Q: What chemical problem does this site pose?

A: The target, molybdopterin-guanine dinucleotide biosynthesis protein A from Paenibacillus, offers helices and loops where charged side chains sit beside greasy ones. A binder must cover the nonpolar surface without leaving buried polar groups unpaired. All structures here are predicted, and each effect on binding is a computational judgment of the modelled interface, not a measurement.

Q: The target sequence is: MLSGVILAGGNHGSTKGESTVFRRIQGETLLQRQIREMRKCCGEITIVADDPRPFLRQVDRDIRIITDYYVGKGMLGGMHAGLSLSKHRAVWIIGCHMPYPSVDAAELMALRLEEGLDAVLPMIGGRLHPLHGIYDRSCAVYFGQFLENGHTEADGLVHQLRYQAVAETDFGYQGMDVGFVRTLEEGGEALTGFLAGEGQASKSFK

The starting nanobody, numbered sequentially along its chain, is: EVQLVESGGGVVQPGGSLRLSCVASRIISGGNLMAWYRQTPGNQRDWLATIFSSGLLSYADSVKGRFTVSRDNAKNTVYLQMNSLRPEDTALYYCRDVWRDYWGQGTLVTVSS

Computed backbone of the complex, before any changes:
Amino acid sequence: MLSGVILAGGNHGSTKGESTVFRRIQGETLLQRQIREMRKCCGEITIVADDPRPFLRQVDRDIRIITDYYVGKGMLGGMHAGLSLSKHRAVWIIGCHMPYPSVDAAELMALRLEEGLDAVLPMIGGRLHPLHGIYDRSCAVYFGQFLENGHTEADGLVHQLRYQAVAETDFGYQGMDVGFVRTLEEGGEALTGFLAGEGQASKSFK
Amino acid sequence: EVQLVESGGGVVQPGGSLRLSCVASRIISGGNLMAWYRQTPGNQRDWLATIFSSGLLSYADSVKGRFTVSRDNAKNTVYLQMNSLRPEDTALYYCRDVWRDYWGQGTLVTVSS
């Protein structure tokens, strides 16, 4: 069983604009699309938001809404909070700008979350995509330690994780397209994907 | 709690066919990732096929083209159609609910000369 975590965005919530998850494609919000896909494999879903108030009437009662433990630490704070409160070992984390999350990609990556790995992440177009990834909830400790030491750079933390990359060719071999890493334009590059050093993976990488 | 029951095993001649069934005791919620395995003398379980929650199918190279997995959600049943059976396909066959880590008790397939 997977735990699902949706990072609903780091906007301060003081603007008249809404979080990107409320933008619509074909009559649905990104949030509705994300929840629908995650319900196919997740036993629970958690939304991490700076301000929970916009969500209180937008989602079913069984969906948990939380805020960051490390206030003001952006994406890493949200990931730490989501991992820390997840009930299942394998945690599917997606970013707010992702309209096409894939249960098939999540399930494939979760099957490859071997003992000793912190994460399984897609490597698509030469980029690592941490905001559609599978994480072992136990790696929340490393997120917490990284943030308590004053670090906020996502690249720095990802390089310290024991991860396996799943390449575009691996998804293709399974009959999967890789459109799940596309993001809604807007919101900046910090939410699209990280360069993780070409070809780098966990120490078990061949 | 879900119980899985495999059936359809038996004795068949080389080149023959069998259809295995795996019935779940009730509707599975929160994910429907099912797989087939077999265990040969030597006490190793080998993965054979997976049916993903979307219905996407994946097969081990050793059985690709000979075995077909399918699902009937109305009957809470997953099937393994096995064609062109060989003596080395003799094994105890298991279905698995992958996310909940439920296993059936297995059904024996014997391909005898």

How do they meet?

A: The binder's CDR2 lies against target D104, E107, L108, Q174 and M176. CDR1 and CDR3 reach target M1, K40, E107, A110 and L111, while the framework hydrogen-bonds to target Y173. This design is the initial baseline.

Q: What do S54I and L56F do in CDR2?

A: They are predicted to weaken binding. In the baseline, S54 hydrogen-bonds to target D104, and L56 rests against target D104 and M176. Isoleucine cannot supply that side-chain bond, but the candidate's placement is too uncertain to show new contacts.

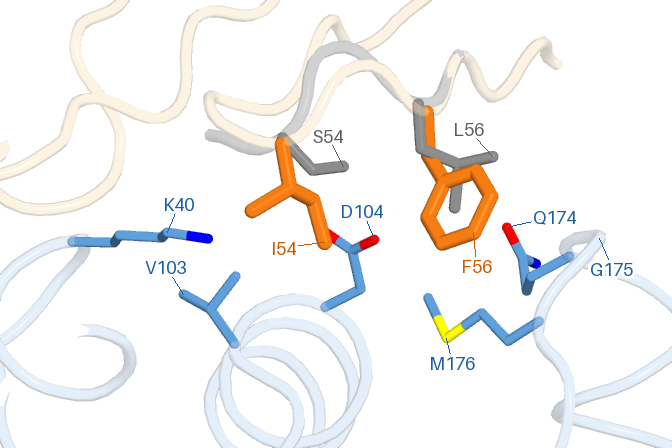
S54I and L56F are laid onto the earlier pose near target D104 and M176, with old side chains gray, new ones orange and target residues blue. Each close-up shows one of several predicted models, with close polar atoms joined by dashes; the text counts only contacts that most of the models share.

Q: What about S53I with S54Q?

A: Predicted affinity decreases. Binder S53 hydrogen-bonds to target E107 through both backbone and side chain. Replacing both serines may cost short hydrogen bonds to the target's two acids, though no reliable pose confirms this.

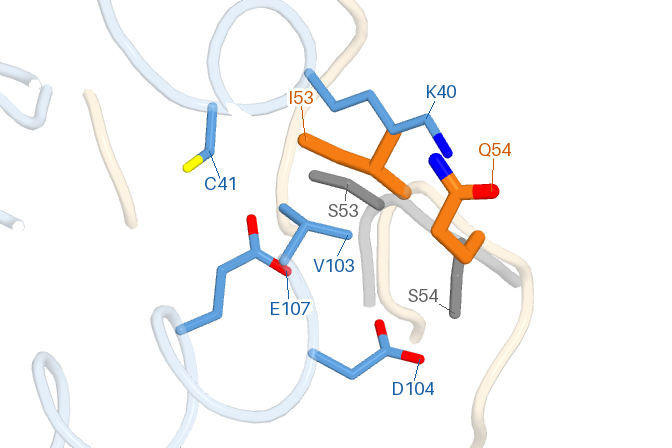
S53I and S54Q are overlaid on the earlier pose beside target D104 and E107.

Q: And F52Y with L56M?

A: This candidate is expected to be a weaker binder. F52 in CDR2 lies against target E107, L108 and M176. An added hydroxyl might suit that partly greasy surface poorly, but the pose is uncertain and the methionine could also be responsible.

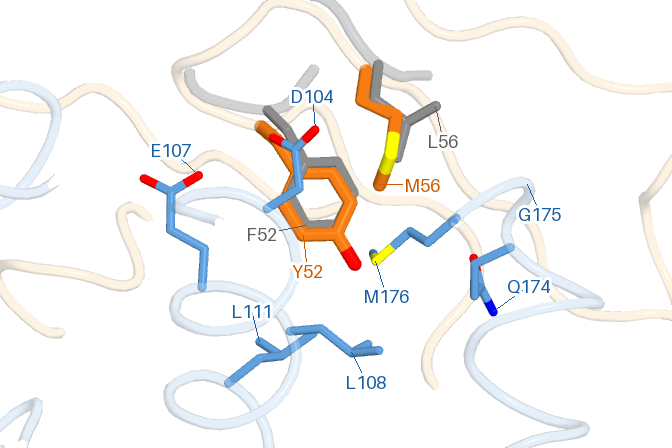
F52Y and L56M are shown with target E107, L108 and M176.

Q: How does S53T fare with V98Y in CDR3?

A: The pair is predicted to strengthen binding and becomes the baseline. T53 keeps both hydrogen bonds to target E107 and adds contact with target K40, plausibly through its extra methyl. Y98 touches target L111, as valine did. Either edit could supply the gain.

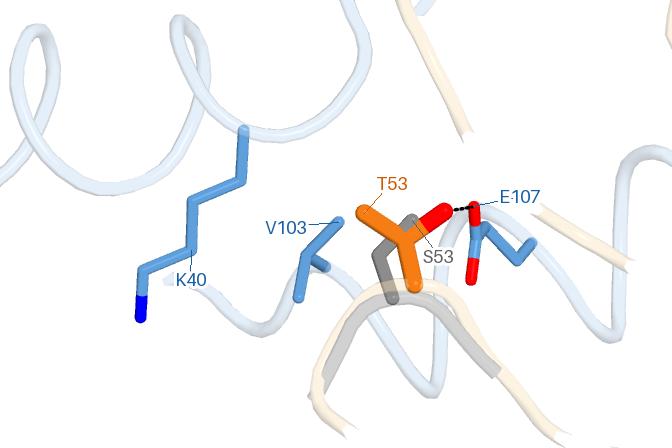
S53T is shown among target K40, V103 and E107.

Q: What happens with T53E and L56N?

A: They are predicted to destabilize the complex greatly, and the binder has no dependable placement. Glutamate would put a negative charge beside target E107, while asparagine would replace a nonpolar partner of target M176.

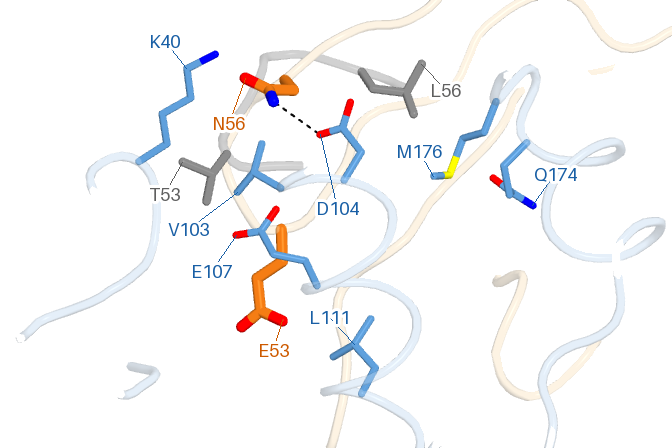
T53E and L56N appear near target K40, E107 and M176.

Q: And L57R with S58G in CDR2?

A: Predicted affinity drops sharply. Baseline L57 only grazes target Q174, while S58 hydrogen-bonds to it. Glycine gives up that hydroxyl and arginine adds a long, charged side chain, but without a trustworthy pose the cause stays open.

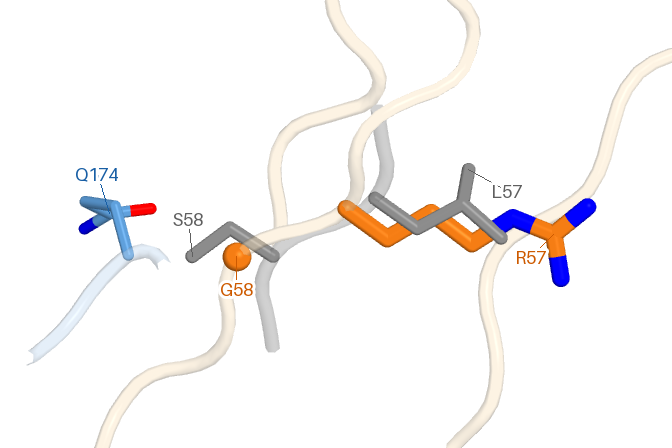
L57R and S58G are drawn with target Q174.

Q: What does S54H do alongside Y59M?

A: The candidate is expected to be a much weaker binder, with its position unresolved. Histidine may be too bulky to reproduce serine's bond to target D104. Y59, at the end of CDR2, only brushes target Y173, so its contacts explain little.

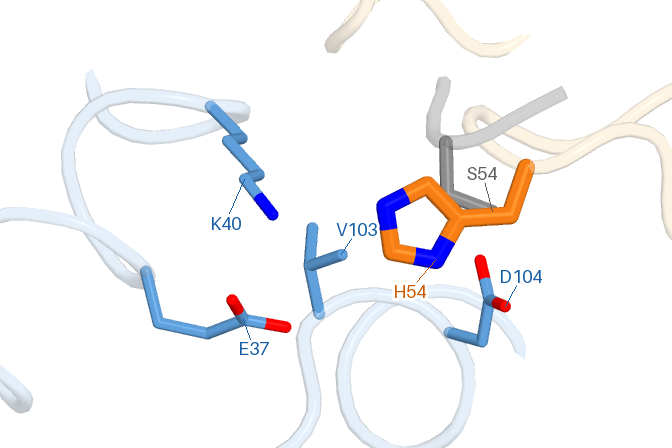
S54H is shown near target K40, V103 and D104.

Q: What about G31A and L33F in CDR1, plus Y98W?

A: Together they are predicted to weaken binding severely. G31 sits lightly against the target near K40, L33 contacts target E107 and L111, and Y98 shares that leucine. All three grow, so crowding is plausible, although no convincing pose emerges.

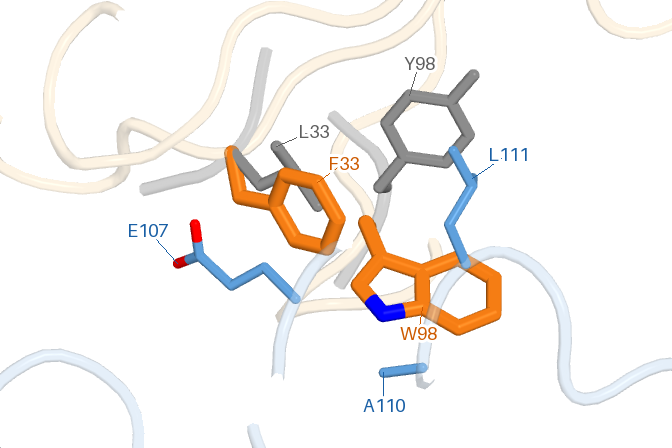
L33F and Y98W appear beside target E107, A110 and L111.

Q: How does S58G combine with Y98F?

A: Predicted affinity increases substantially, making this the baseline. F98 contacts target A110 as well as L111, and binder W47, T50 and F52 also close onto that leucine. G58 loses the hydrogen bond to target Q174, and L56 leaves target D104. Better burial of nonpolar surface may outweigh those losses. Since S58G also appeared with L57R, its partner edit seems to matter.

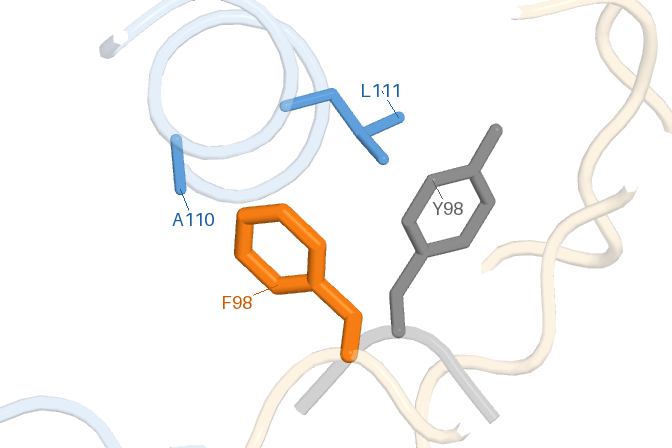
Y98F is shown against target A110 and L111.

Q: And L56A with F98Y?

A: These are predicted to destabilize the complex markedly. A56 loses leucine's contact with target M176 and only skims target D104. Y98 keeps target A110 and L111 and adds target L2. The lost packing, or a hydroxyl in greasy surroundings, could explain the decline.

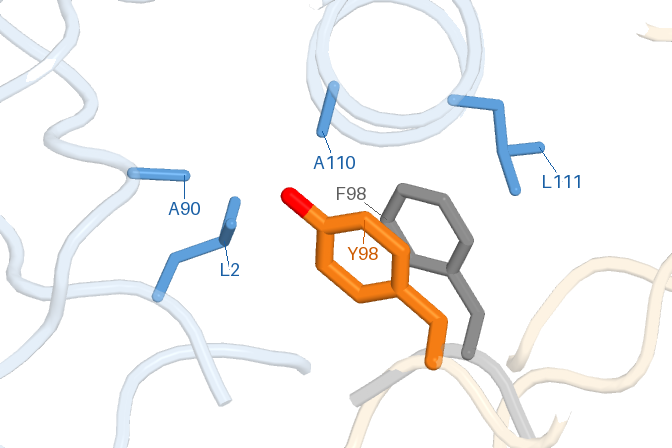
F98Y is shown with target L2, A110 and L111.

Q: What comes of L56Y, G58S and Y59W?

A: A much weaker binder is expected. Baseline L56 contacts target M176, and Y59 makes a backbone hydrogen bond to target Q174. Two larger rings might disturb this stretch, but the candidate cannot be placed with confidence.

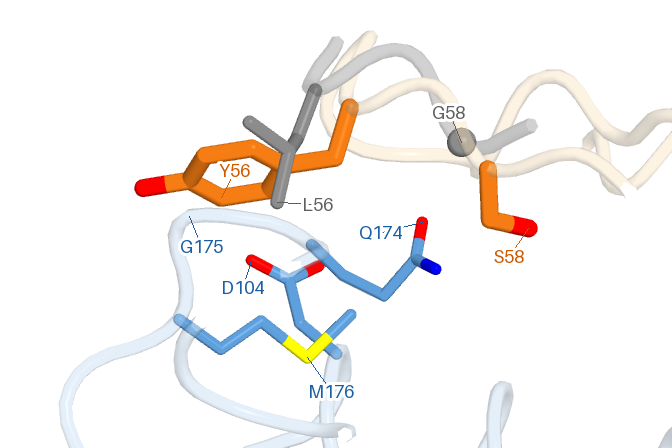
L56Y and G58S appear near target Q174, G175 and M176.

Q: What about G30Q in CDR1, with S54A and L56A?

A: They are predicted to strengthen binding greatly, and all three enter the baseline. Where glycine had no steady contact, Q30 lies against target M1 and K40 and hydrogen-bonds to the backbone of target R39 and C42. Both alanines bond to target D104 through their backbones, and A56 also contacts target D104 and M176.

Binder G31 gains a backbone bond with target K40, and F52 reaches target D104 and Q174. In exchange, W47 and T50 leave target L111, and Y59 loses its bond to target Q174. Small side chains may let CDR2 settle closer, so serine's hydroxyl is dispensable here. L56A's different fate alongside F98Y suggests that context matters.

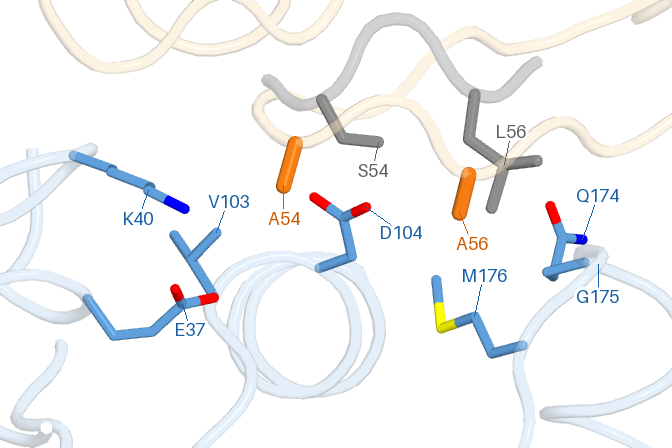
S54A and L56A are shown near target D104 and M176.

Q: How do F52L, G58L and W99R fare?

A: Predicted affinity falls steeply, and the binder shifts. F52 spanned the target from D104 and L111 to M176, whereas L52 touches only D104. L58 picks up target L108 and Q174. In CDR3, R99 keeps target M1 and bonds to the backbone of target K40, but loses tryptophan's contacts with target L2, E107 and A110. Q30 also loses its hydrogen bonds. The two rings probably help seat the whole binder.

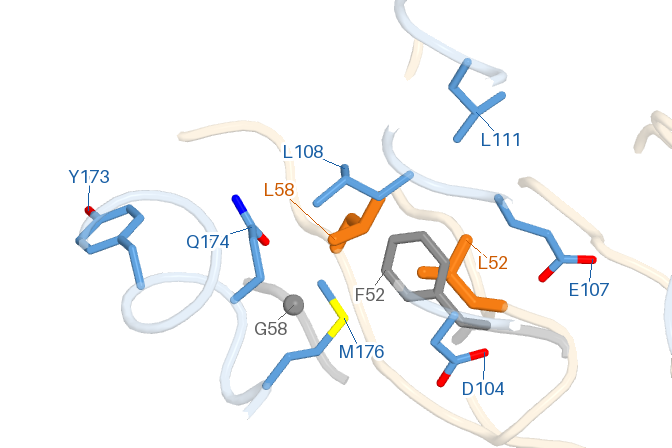
F52L and G58L are drawn with target D104, L108, L111 and Q174.

Q: And Q30G, A56L and G58S?

A: These reversions are predicted to weaken binding considerably. G30 gives up glutamine's hydrogen bonds. L56 and S58 both engage target Q174, yet binder F52 loses target Q174 and M176, and T53 loses a backbone bond to target D104. Local gains may come at the neighbours' expense.

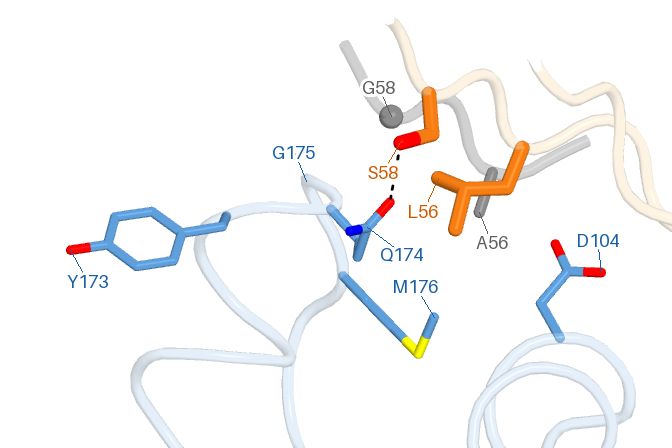
A56L and G58S appear beside target D104, Q174 and M176.

Q: What do F52I and L57V do?

A: They are predicted to destabilize the complex strongly, leaving its geometry uncertain. Isoleucine probably cannot match the ring's broad coverage. L57 pairs backbone to backbone with target G175, which valine could also do in principle.

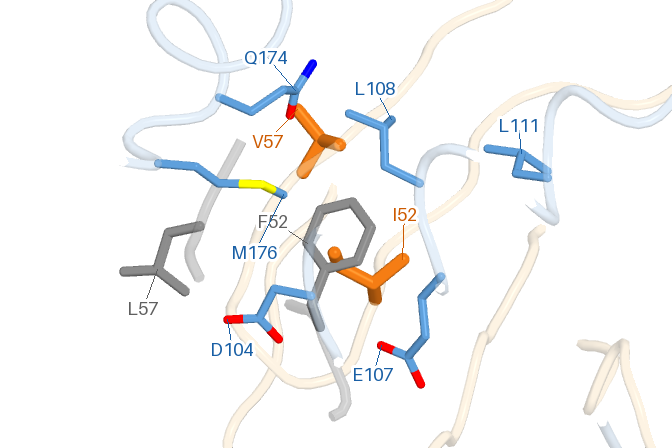
F52I and L57V are shown with target L108, L111, Q174 and M176.

Q: What about F52Y with G58R?

A: This candidate is expected to bind more weakly. Y52 keeps target D104, E107, L108 and L111 but loses Q174 and M176. R58 contacts target Y173 while approaching target R112, where like charges probably repel.

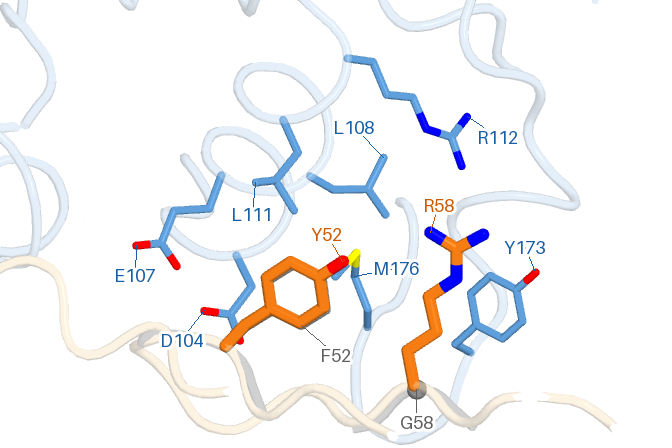
F52Y and G58R appear with target L108, R112, Y173 and M176.

Q: And Q30G with N32R and G58S?

A: Predicted affinity decreases. G30 again lacks the bonds to target R39 and C42. R32 in CDR1 only grazes target E107, as asparagine did, forming no evident salt bridge. S58 regains its bond to target Q174, apparently without compensating.

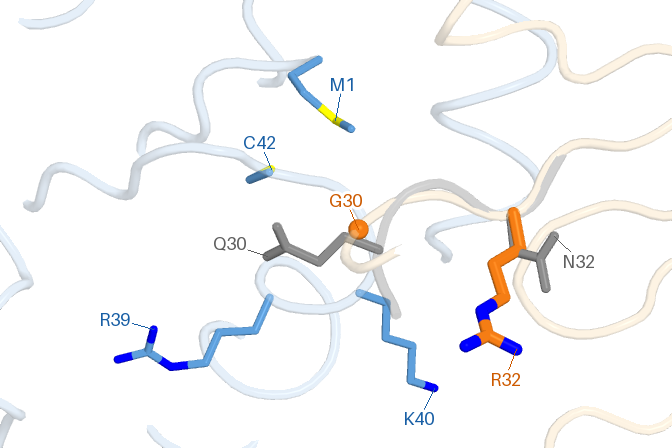
Q30G and N32R are shown near target M1, R39, K40 and C42.

Q: Which design comes out best overall?

A: The one carrying G30Q, S53T, S54A, L56A, S58G and V98F. Its interface is modelled with confidence, and it is predicted to bind far more strongly than the starting design.

Its sequence is: EVQLVESGGGVVQPGGSLRLSCVASRIISQGNLMAWYRQTPGNQRDWLATIFTAGALGYADSVKGRFTVSRDNAKNTVYLQMNSLRPEDTALYYCRDFWRDYWGQGTLVTVSS

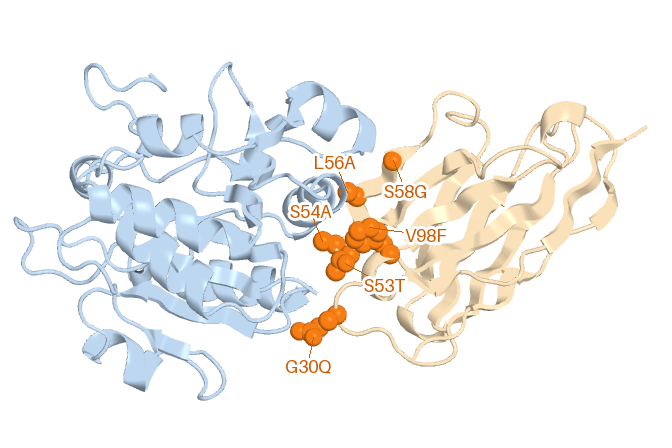
The whole final complex shows the target in pale blue, the binder in pale orange and side chains that differ from the start as orange spheres.

Q: What does this target want from a binder?

A: The predictions favor an aromatic core: binder F52 across target L108, L111 and M176, F98 with L33 against target L111, and W99 over target M1, L2, E107 and A110. Around it, they favor glutamine at binder position 30 to reach target backbone, and a short hydroxyl side chain at 53 for target E107. Small residues at 54 to 56 let the binder's backbone bond to target D104, while G31 and L57 pair with the backbone of target K40 and G175, and glycine suits 58.

They disfavor replacing F52 or W99, adding bulk at 54 or 56, placing an acid beside target E107, and bringing a positive charge near target R112. Because the edits came in groups, each single-position preference remains an inference.